# Antibody Fv variants against a Bacteroidota phosphoesterase

The target was a phosphoesterase from Bacteroidota.

Target sequence: MKRIGLLSDTHAYWDERYIKYFSECDEIWHAGDIGSMEIVDKFQSFKPFRAVYGNIDGQDIRAIYSKHLRFTVEGADIWMTHIGGYPGKYDREVIPEIYRNPPDLFISGHSHILKVLYDKTLKLLHINPGAAGKYGFHKKRTLVRFTIDNKMFKDLEVIELGEK

Starting Fv, numbered sequentially along each chain: VH: EVQLVQSGAEVKKPGSSVKVSCKASGYTSTRYTVSWVRQAPGQGLEWMGEIFPFYDAAYYAQKFQGRVTITADESTSTAYMELSSLRSEDTAVYYCARRAFEDDNYEEYWGQGTLVTVSS VL: NFMLTQPHSVSESPGKTVTISCTRSSGSIDDLYVQWYQQRPGSAPTTVIYRNSNRASGVPDRFSGSIDSSSNSASLTISGLKTEDEADYYCQSGDEFTQGIVFGGGTKLTVL

Co-folded model of the target and the binder:
């Protein structure tokens, strides 16, 4: 099984509580708008790190990470992208592929608003971890942890870092 | 103290372009956005787009996508908004607004506005 | 893609209290902070309230902001009205889809 720490939209803001709450995770996933290479370097030195770039990420981050990441963990098919929308309102760029070849888990960010939804039509779990950083108009900062075991997603936990 | 000074008023013909500048003076934080907001005569405020100069990343309101280009030159602390294919409906005062998000403190400053008149 | 709806105008006498509403048409008012701006004729807007209820520097404490979750709305309340408060007032919030900015239609406050 694999324990996942998931965050998004740090916008170059580092919080030591990222390390605290992800200390028991096996991998860290970042759904984009990382904001600086300092954030990348800190996560890379901490644990295995997967990321996509977001709309505010510069060429240094885009040279390392892709816009879309599709991968397998514990038999589960994962698709992570920053601007992806959510069940019932997927982004236009996502619509052709997500209906043709739906993943088991579709992760997006961008909205800064936490969502955990199940798409009954596509039989996929959608997670937007919300914003972990302080920049923007979101009220709450959040992280997400969950476990992948034999293609199953379990022990999903939302961590609220407080209001801005 | 931070001040935002915009370029002067302009009179333009339909179909042309306008480029408005917004120069910050005083202290400048490293992580901020510059938004462009317009106000037609007798109308409300309308957001056009913004730039995050640290990343050279700009986003635009859907209404202006394809007609507006927002850029920044950090060496001169100046942001620019260029609006192309001007129509009479683009007659408005154009404001720049700067927002910093680095700390718990929320800081926001507005330029004085630039009147753009589109007439034949 | 949402709207922030404000009354077109409000008026009240000096010394009295006025409340200006700002109703969000979709998405939750509780998820994204609301700012309030004052604009006097011929001037740029200035921030009065940020992050729902915090007064900007130099703003008198007779200005206050609040959120009503049940009506999905924000309010700007001005007590002890002065003639200098006569202005247009705009609310603003974020678009959860685009991270863009949306302004309310504006409210003209007249102080009689």
């Amino acid at each position: 099984m694999k324990r996942i720490g998931l965050l998004s939209d740090t916008h170059a803001y580092w919080d030591e509580r990222y390390i605290k709450y992800f200390s028991e995770c096996d991998e860290i996933w970042h759904a984009g708008d990382i904001g600086s290479m300092e954030i990348v370097d800190k996560f890379q030195s901490f644990k295995p790190f997967r990321a996509v770039y977001g709309n505010i990420d510069g060429q240094d981050i885009r040279a390392i990470y892709s816009k879309h990441l599709r991968f397998t963990v514990e038999g589960a098919d994962i698709w992570m992208t920053h601007i992806g929308g959510y069940p019932g309102k997927y982004d236009r760029e996502v619509i052709p592929e997500i209906y043709r070849n739906p993943p088991d888990l579709f992760i997006s960010g961008h909205s800064h608003i936490l969502k955990v939804l199940y798409d009954k039509t596509l039989k996929l779990l959608h997670i937007n971890p919300g914003a972990a950083g302080k920049y923007g108009f979101h009220k709450k900062r959040t992280l997400v942890r969950f476990t992948i075991d034999n293609k199953m997603f379990k022990d999903l936990e939302v961590i609220e870092l407080g209001e801005k | 103290e931070v001040q935002l000074v915009q370029s002067g008023a302009e009179v333009k013909k339909p179909g042309s372009s306008v480029k408005v500048s917004c120069k910050a003076s005083g202290y400048t934080s490293t992580r901020y956005t510059v938004s462009w907001v317009r106000q037609a005569p007798g109308q409300g405020l309308e957001w056009m787009g913004e730039i995050f100069p640290f990343y050279d990343a700009a986003y635009y309101a859907q209404k202006f996508q394809g007609r507006v280009t927002i850029t920044a030159d950090e060496s001169t602390s100046t942001a620019y908004m260029e609006l192309s294919s001007l129509r009479s409906e683009d007659t408005a005062v154009y404001y720049c607004a700067r927002r910093a998000f680095e700390d718990d403190n929320y800081e926001e400053y507005w330029g004085q506005g630039t009147l753009v008149t589109v007439s034949s | 893609n949402f709207m922030l709806t404000q009354p077109h105008s409000v008026s009240e006498s000096p010394g009295k209290t006025v409340t200006i509403s700002c109703t969000r048409s979709s998405g939750s008012i509780d998820d994204l902070y609301v700012q309030w701006y004052q604009q006097r004729p011929g001037s740029a807007p200035t921030t009065v309230i940020y992050r729902n209820s915090n007064r900007a520097s130099g703003v008198p404490d007779r200005f206050s902001g609040s959120i009503d979750s049940s009506s999905n709305s924000a309010s700007l309340t001005i007590s002890g009205l002065k003639t200098e408060d006569e202005a247009d007032y705009y609310c603003q919030s974020g678009d959860e889809f685009t991270q863009g900015i949306v302004f309310g239609g504006g409210t003209k406050l007249t102080v009689l």

Every structure and binding effect described here was computed, and none was measured.

## The CDR3 loops

The first variant carried heavy F101Y in CDR-H3, where the phenylalanine lay against target Y135 and G136. The replacement was predicted to impair binding, so the starting design remained the template, meaning the best design so far and the basis for the next variant. The model could not place this variant reliably. An added hydroxyl may have been hard to accommodate there, but no contacts were available to confirm this.

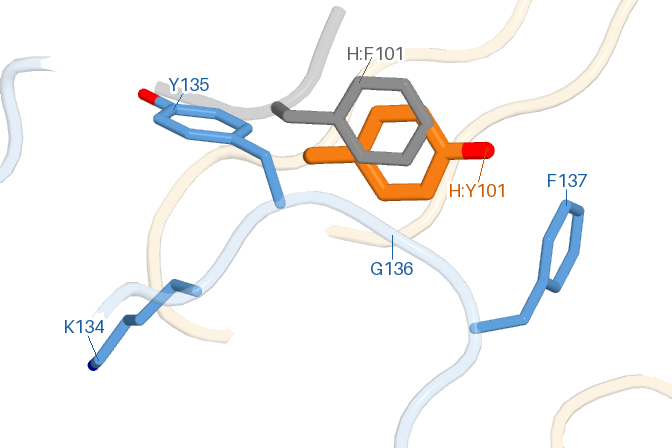
Heavy F101Y near target K134, Y135, G136 and F137, with the old side chain in gray, the new one in orange and target residues in blue. In every panel, a dashed line is a polar contact in that particular model; a bond that most other predictions lack is treated as absent in the text.

Next door, heavy E102I replaced a glutamate that had no consistent contact with the target. The modelled interaction got weaker, and the glutamate stayed. No dependable binding geometry emerged, leaving the cost of this change from acidic to hydrophobic unexplained.

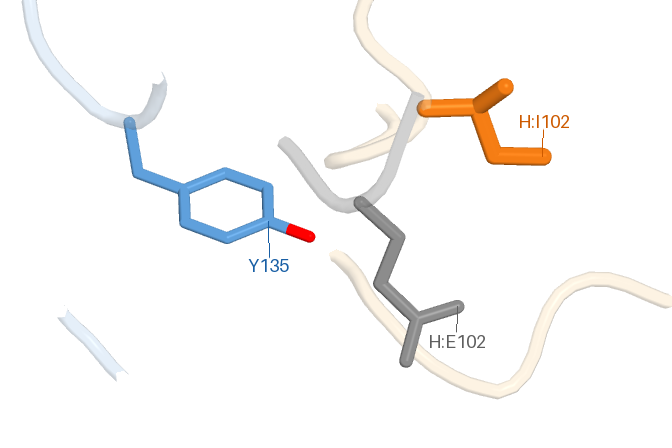
Heavy E102I, shown with target Y135.

In CDR-L3, light T98N changed a threonine that only grazed target H110. This was a predicted loss and was not carried forward. The variant's placement was uncertain. Since the threonine touched so little, its branched side chain may have mattered more for the shape of the loop.

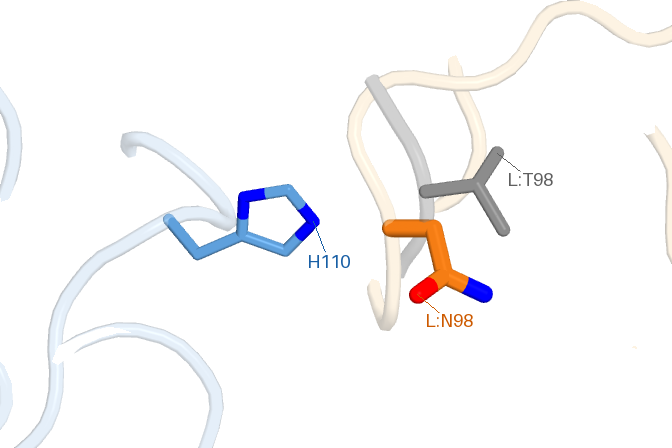
Light T98N beside target H110.

## CDR-H2 and the CDR1 loops

Heavy Y55F removed the hydroxyl from a CDR-H2 tyrosine that hydrogen-bonded to the backbone of target G35 and rested against G35 and I56. It was expected to enhance affinity greatly, and this variant became the template.

The phenylalanine gave up the hydrogen bond but still covered target G35 and I56, and it also reached H11 and A12. Nearby, heavy F52 lost its contact with target I56. A hydroxyl must shed water to enter an interface, and a hydrogen bond does not always repay that cost. Without it, the ring probably settled more fully into this patch.

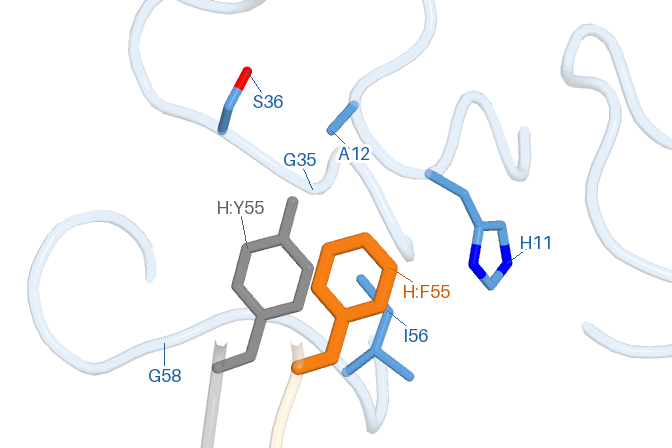
Heavy Y55F among target H11, A12, G35 and I56.

Light L32Q put a polar amide in place of a CDR-L1 leucine that nestled against target I113, F137 and H138. The replacement was predicted to be harmful, and the template kept its leucine. The glutamine merely brushed those residues and target S111, suggesting that this largely nonpolar surface needed a hydrophobic partner.

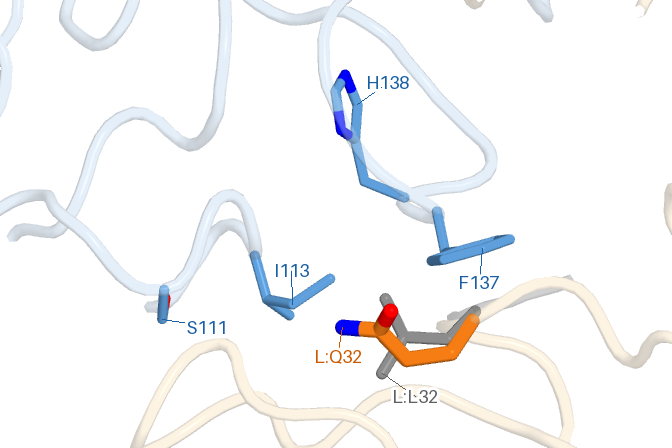
Light L32Q facing target S111, I113, F137 and H138.

In CDR-H1, heavy T33S trimmed a methyl group from a threonine in contact with target Y135. The modelled interaction became much weaker, so the threonine was retained. The serine variant had no trustworthy pose. The methyl may have supported the target's tyrosine ring or helped hold the binder's loop in position.

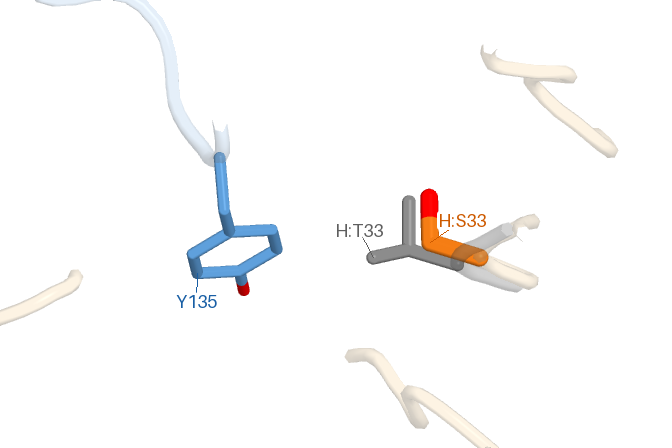
Heavy T33S near target Y135, with the variant laid onto the template's pose.

## Loops facing target K134 to K139

Heavy D103Y introduced an aromatic ring into CDR-H3, where the aspartate made only glancing contact with target K134. It was expected to reduce affinity and was set aside. The tyrosine found no lasting partner. Meanwhile, heavy F101 lost the contacts it had in the template with target G136 and F137, and light Y33 no longer packed against F137. The larger, uncharged residue may have shifted the loop and disturbed its neighbours.

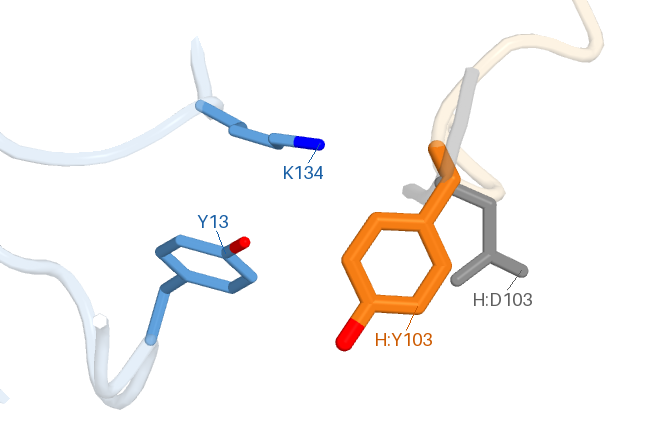
Heavy D103Y, shown with target Y13 and K134.

Light Y33D replaced a CDR-L1 tyrosine that lay along target F137, H138, K139 and K164, with a hydrogen bond between its backbone and that of F137. A large predicted loss followed, and the template was unchanged. The model did not settle on a binding mode for this variant. Although an acid might seem suited to the nearby lysines, a short aspartate probably could not stand in for the ring's broad surface.

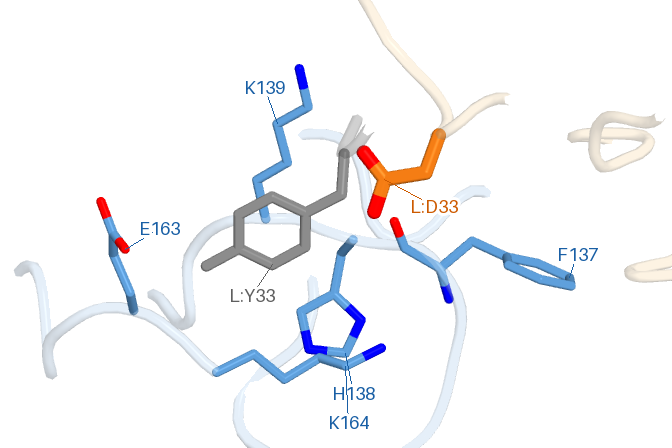
Light Y33D alongside target F137, H138, K139, E163 and K164.

Back in CDR-H3, heavy D104W exchanged an aspartate that formed a salt bridge with target K134 for a tryptophan. This was predicted to impair binding severely, and the aspartate stayed. The indole hardly reached the lysine. As with heavy D103Y, packing was lost between heavy F101 and target G136 and F137, and between light Y33 and target F137. Both the missing charge pair and the added bulk probably contributed.

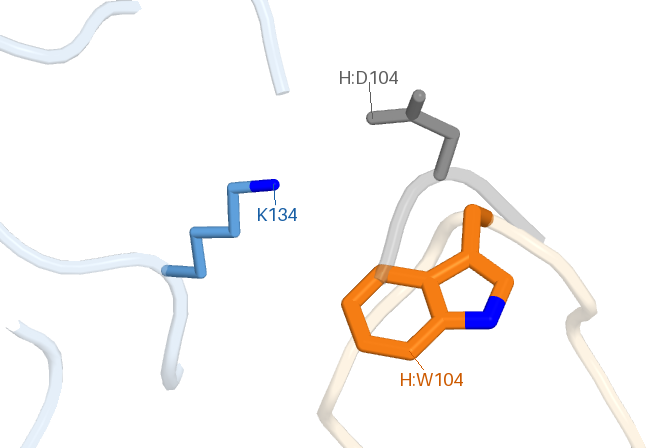
Heavy D104W next to target K134.

## Light-chain packing in CDR-L3 and CDR-L1

Light F97Y added a hydroxyl to the CDR-L3 ring that leaned on target Y86 and K89. The replacement was predicted to be harmless but offered no advantage, so it was not adopted. The tyrosine kept those contacts, touched target G85 and hydrogen-bonded to the backbone of K89. The new bond may only have balanced the cost of taking the hydroxyl out of water.

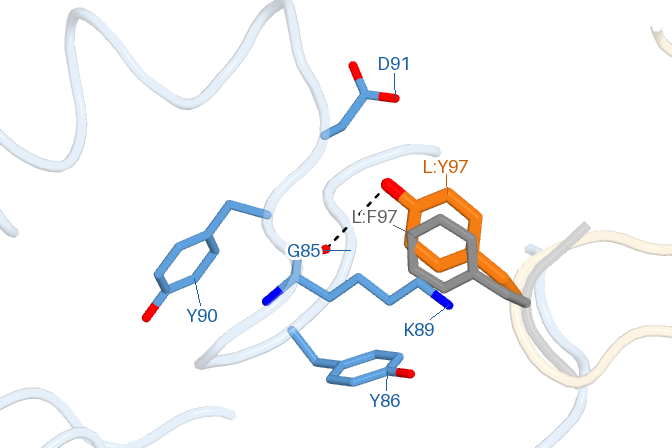
Light F97Y by target G85, Y86 and K89.

Light L32F returned to the leucine that sat against target I113, F137 and H138, this time with an aromatic ring. Modelled binding stayed about the same, and leucine remained in the template. The phenylalanine covered the same residues. Light Q99 gained hydrogen bonds to target H110 and H112, while light Y33 lost its packing against target F137. Taken with light L32Q, this suggested that hydrophobic character mattered more here than exact shape.

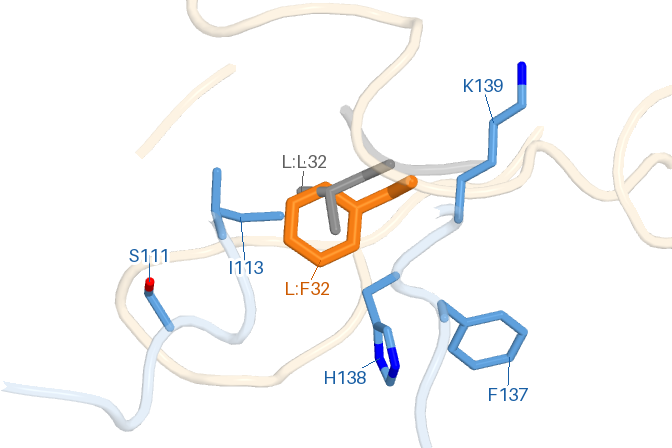
Light L32F facing target I113, F137 and H138.

## The CDR2 loops

Heavy F52L placed a smaller, aliphatic side chain in CDR-H2, where the template's phenylalanine met target Y135. It was predicted to improve binding and was carried into the template.

The leucine still touched target Y135, and the contact changes lay elsewhere. Heavy Y59 gained packing against target I56 and light Q99 gained a hydrogen bond to target H112, while heavy F101 lost contact with target G136 and F137. The smaller residue may have let the Fv seat itself more comfortably, though these mixed changes did not single out a cause.

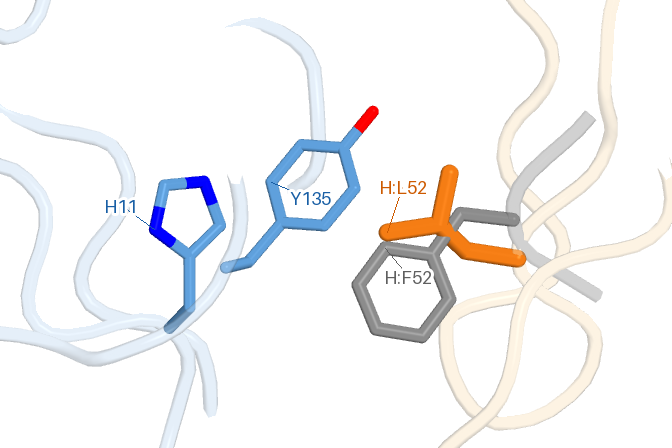
Heavy F52L near target H11 and Y135.

Light N52D gave a negative charge to a CDR-L2 position whose asparagine had no persistent target contact. The modelled interaction got stronger, making this variant the new template. The aspartate formed a salt bridge with target K139. That lysine also gained a hydrogen bond to the backbone of light I29 and lost its backbone-to-backbone bond with light D31. The likely benefit was a complementary charge added with almost no change in size.

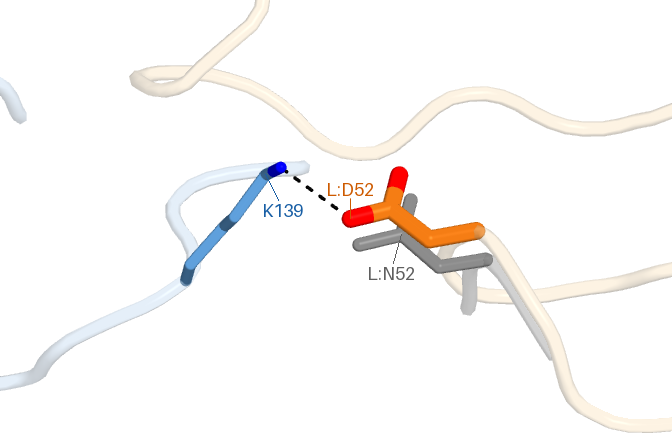
Light N52D beside target K139.

Heavy A57V enlarged a CDR-H2 alanine that touched target I56. Expected affinity was essentially unchanged, and the alanine was kept. The valine also met I56, but heavy Y59 lost its own contact with that residue, and light Q99 lost hydrogen bonds to target H112 and the backbone of S111. The extra bulk apparently rearranged contacts without a net benefit.

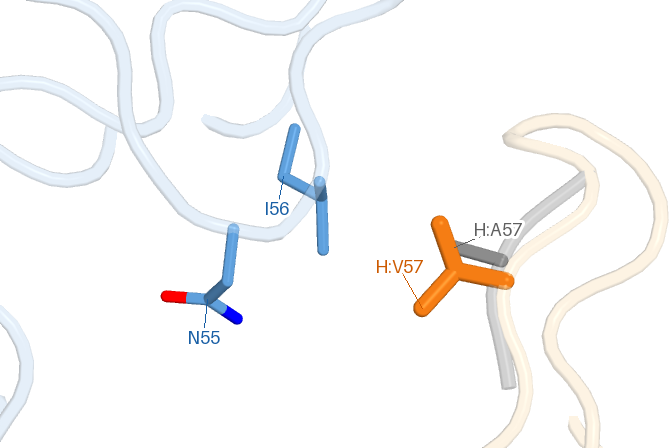
Heavy A57V next to target N55 and I56.

## The whole interface

The best design combined heavy Y55F, heavy F52L and light N52D. It was predicted to bind far better than the starting Fv, and its interface was modelled with confidence.

Final Fv: VH: EVQLVQSGAEVKKPGSSVKVSCKASGYTSTRYTVSWVRQAPGQGLEWMGEILPFFDAAYYAQKFQGRVTITADESTSTAYMELSSLRSEDTAVYYCARRAFEDDNYEEYWGQGTLVTVSS VL: NFMLTQPHSVSESPGKTVTISCTRSSGSIDDLYVQWYQQRPGSAPTTVIYRDSNRASGVPDRFSGSIDSSSNSASLTISGLKTEDEADYYCQSGDEFTQGIVFGGGTKLTVL

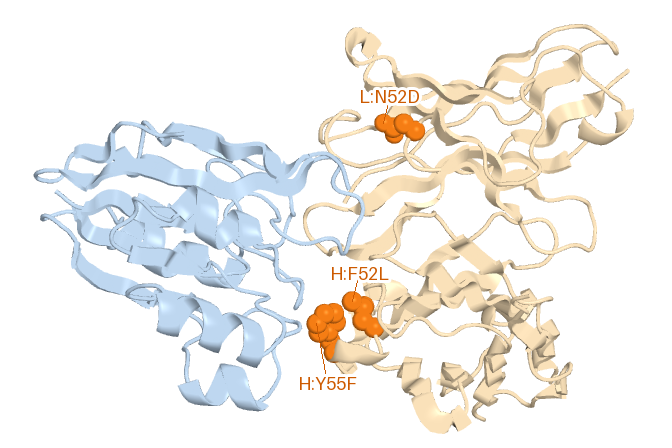
The final complex, with the target in pale blue, the binder in pale orange and the side chains that differ from the start as orange spheres.

On the heavy chain, the predictions favored phenylalanine over tyrosine at position 55, against target H11, A12, G35 and I56. Around target Y135, they favored threonine at heavy 33, leucine at heavy 52 and phenylalanine at heavy 101. On the light chain, they favored tyrosine at 33 along target F137 to K139, a hydrophobic residue at 32 against target I113, and aspartate at 52 opposite target K139. Either phenylalanine or tyrosine suited light 97, and either alanine or valine suited heavy 57.

The predictions also favored keeping the acidic run from heavy E102 to D104, although the final model no longer showed the salt bridge from D104 to target K134 and instead had heavy E102 against that lysine. They argued against bulky, uncharged residues in that run, glutamine at light 32, aspartate at light 33 and asparagine at light 98. Even small changes near target Y135, such as removing the methyl of heavy T33 or adding a hydroxyl to heavy F101, were predicted to be harmful.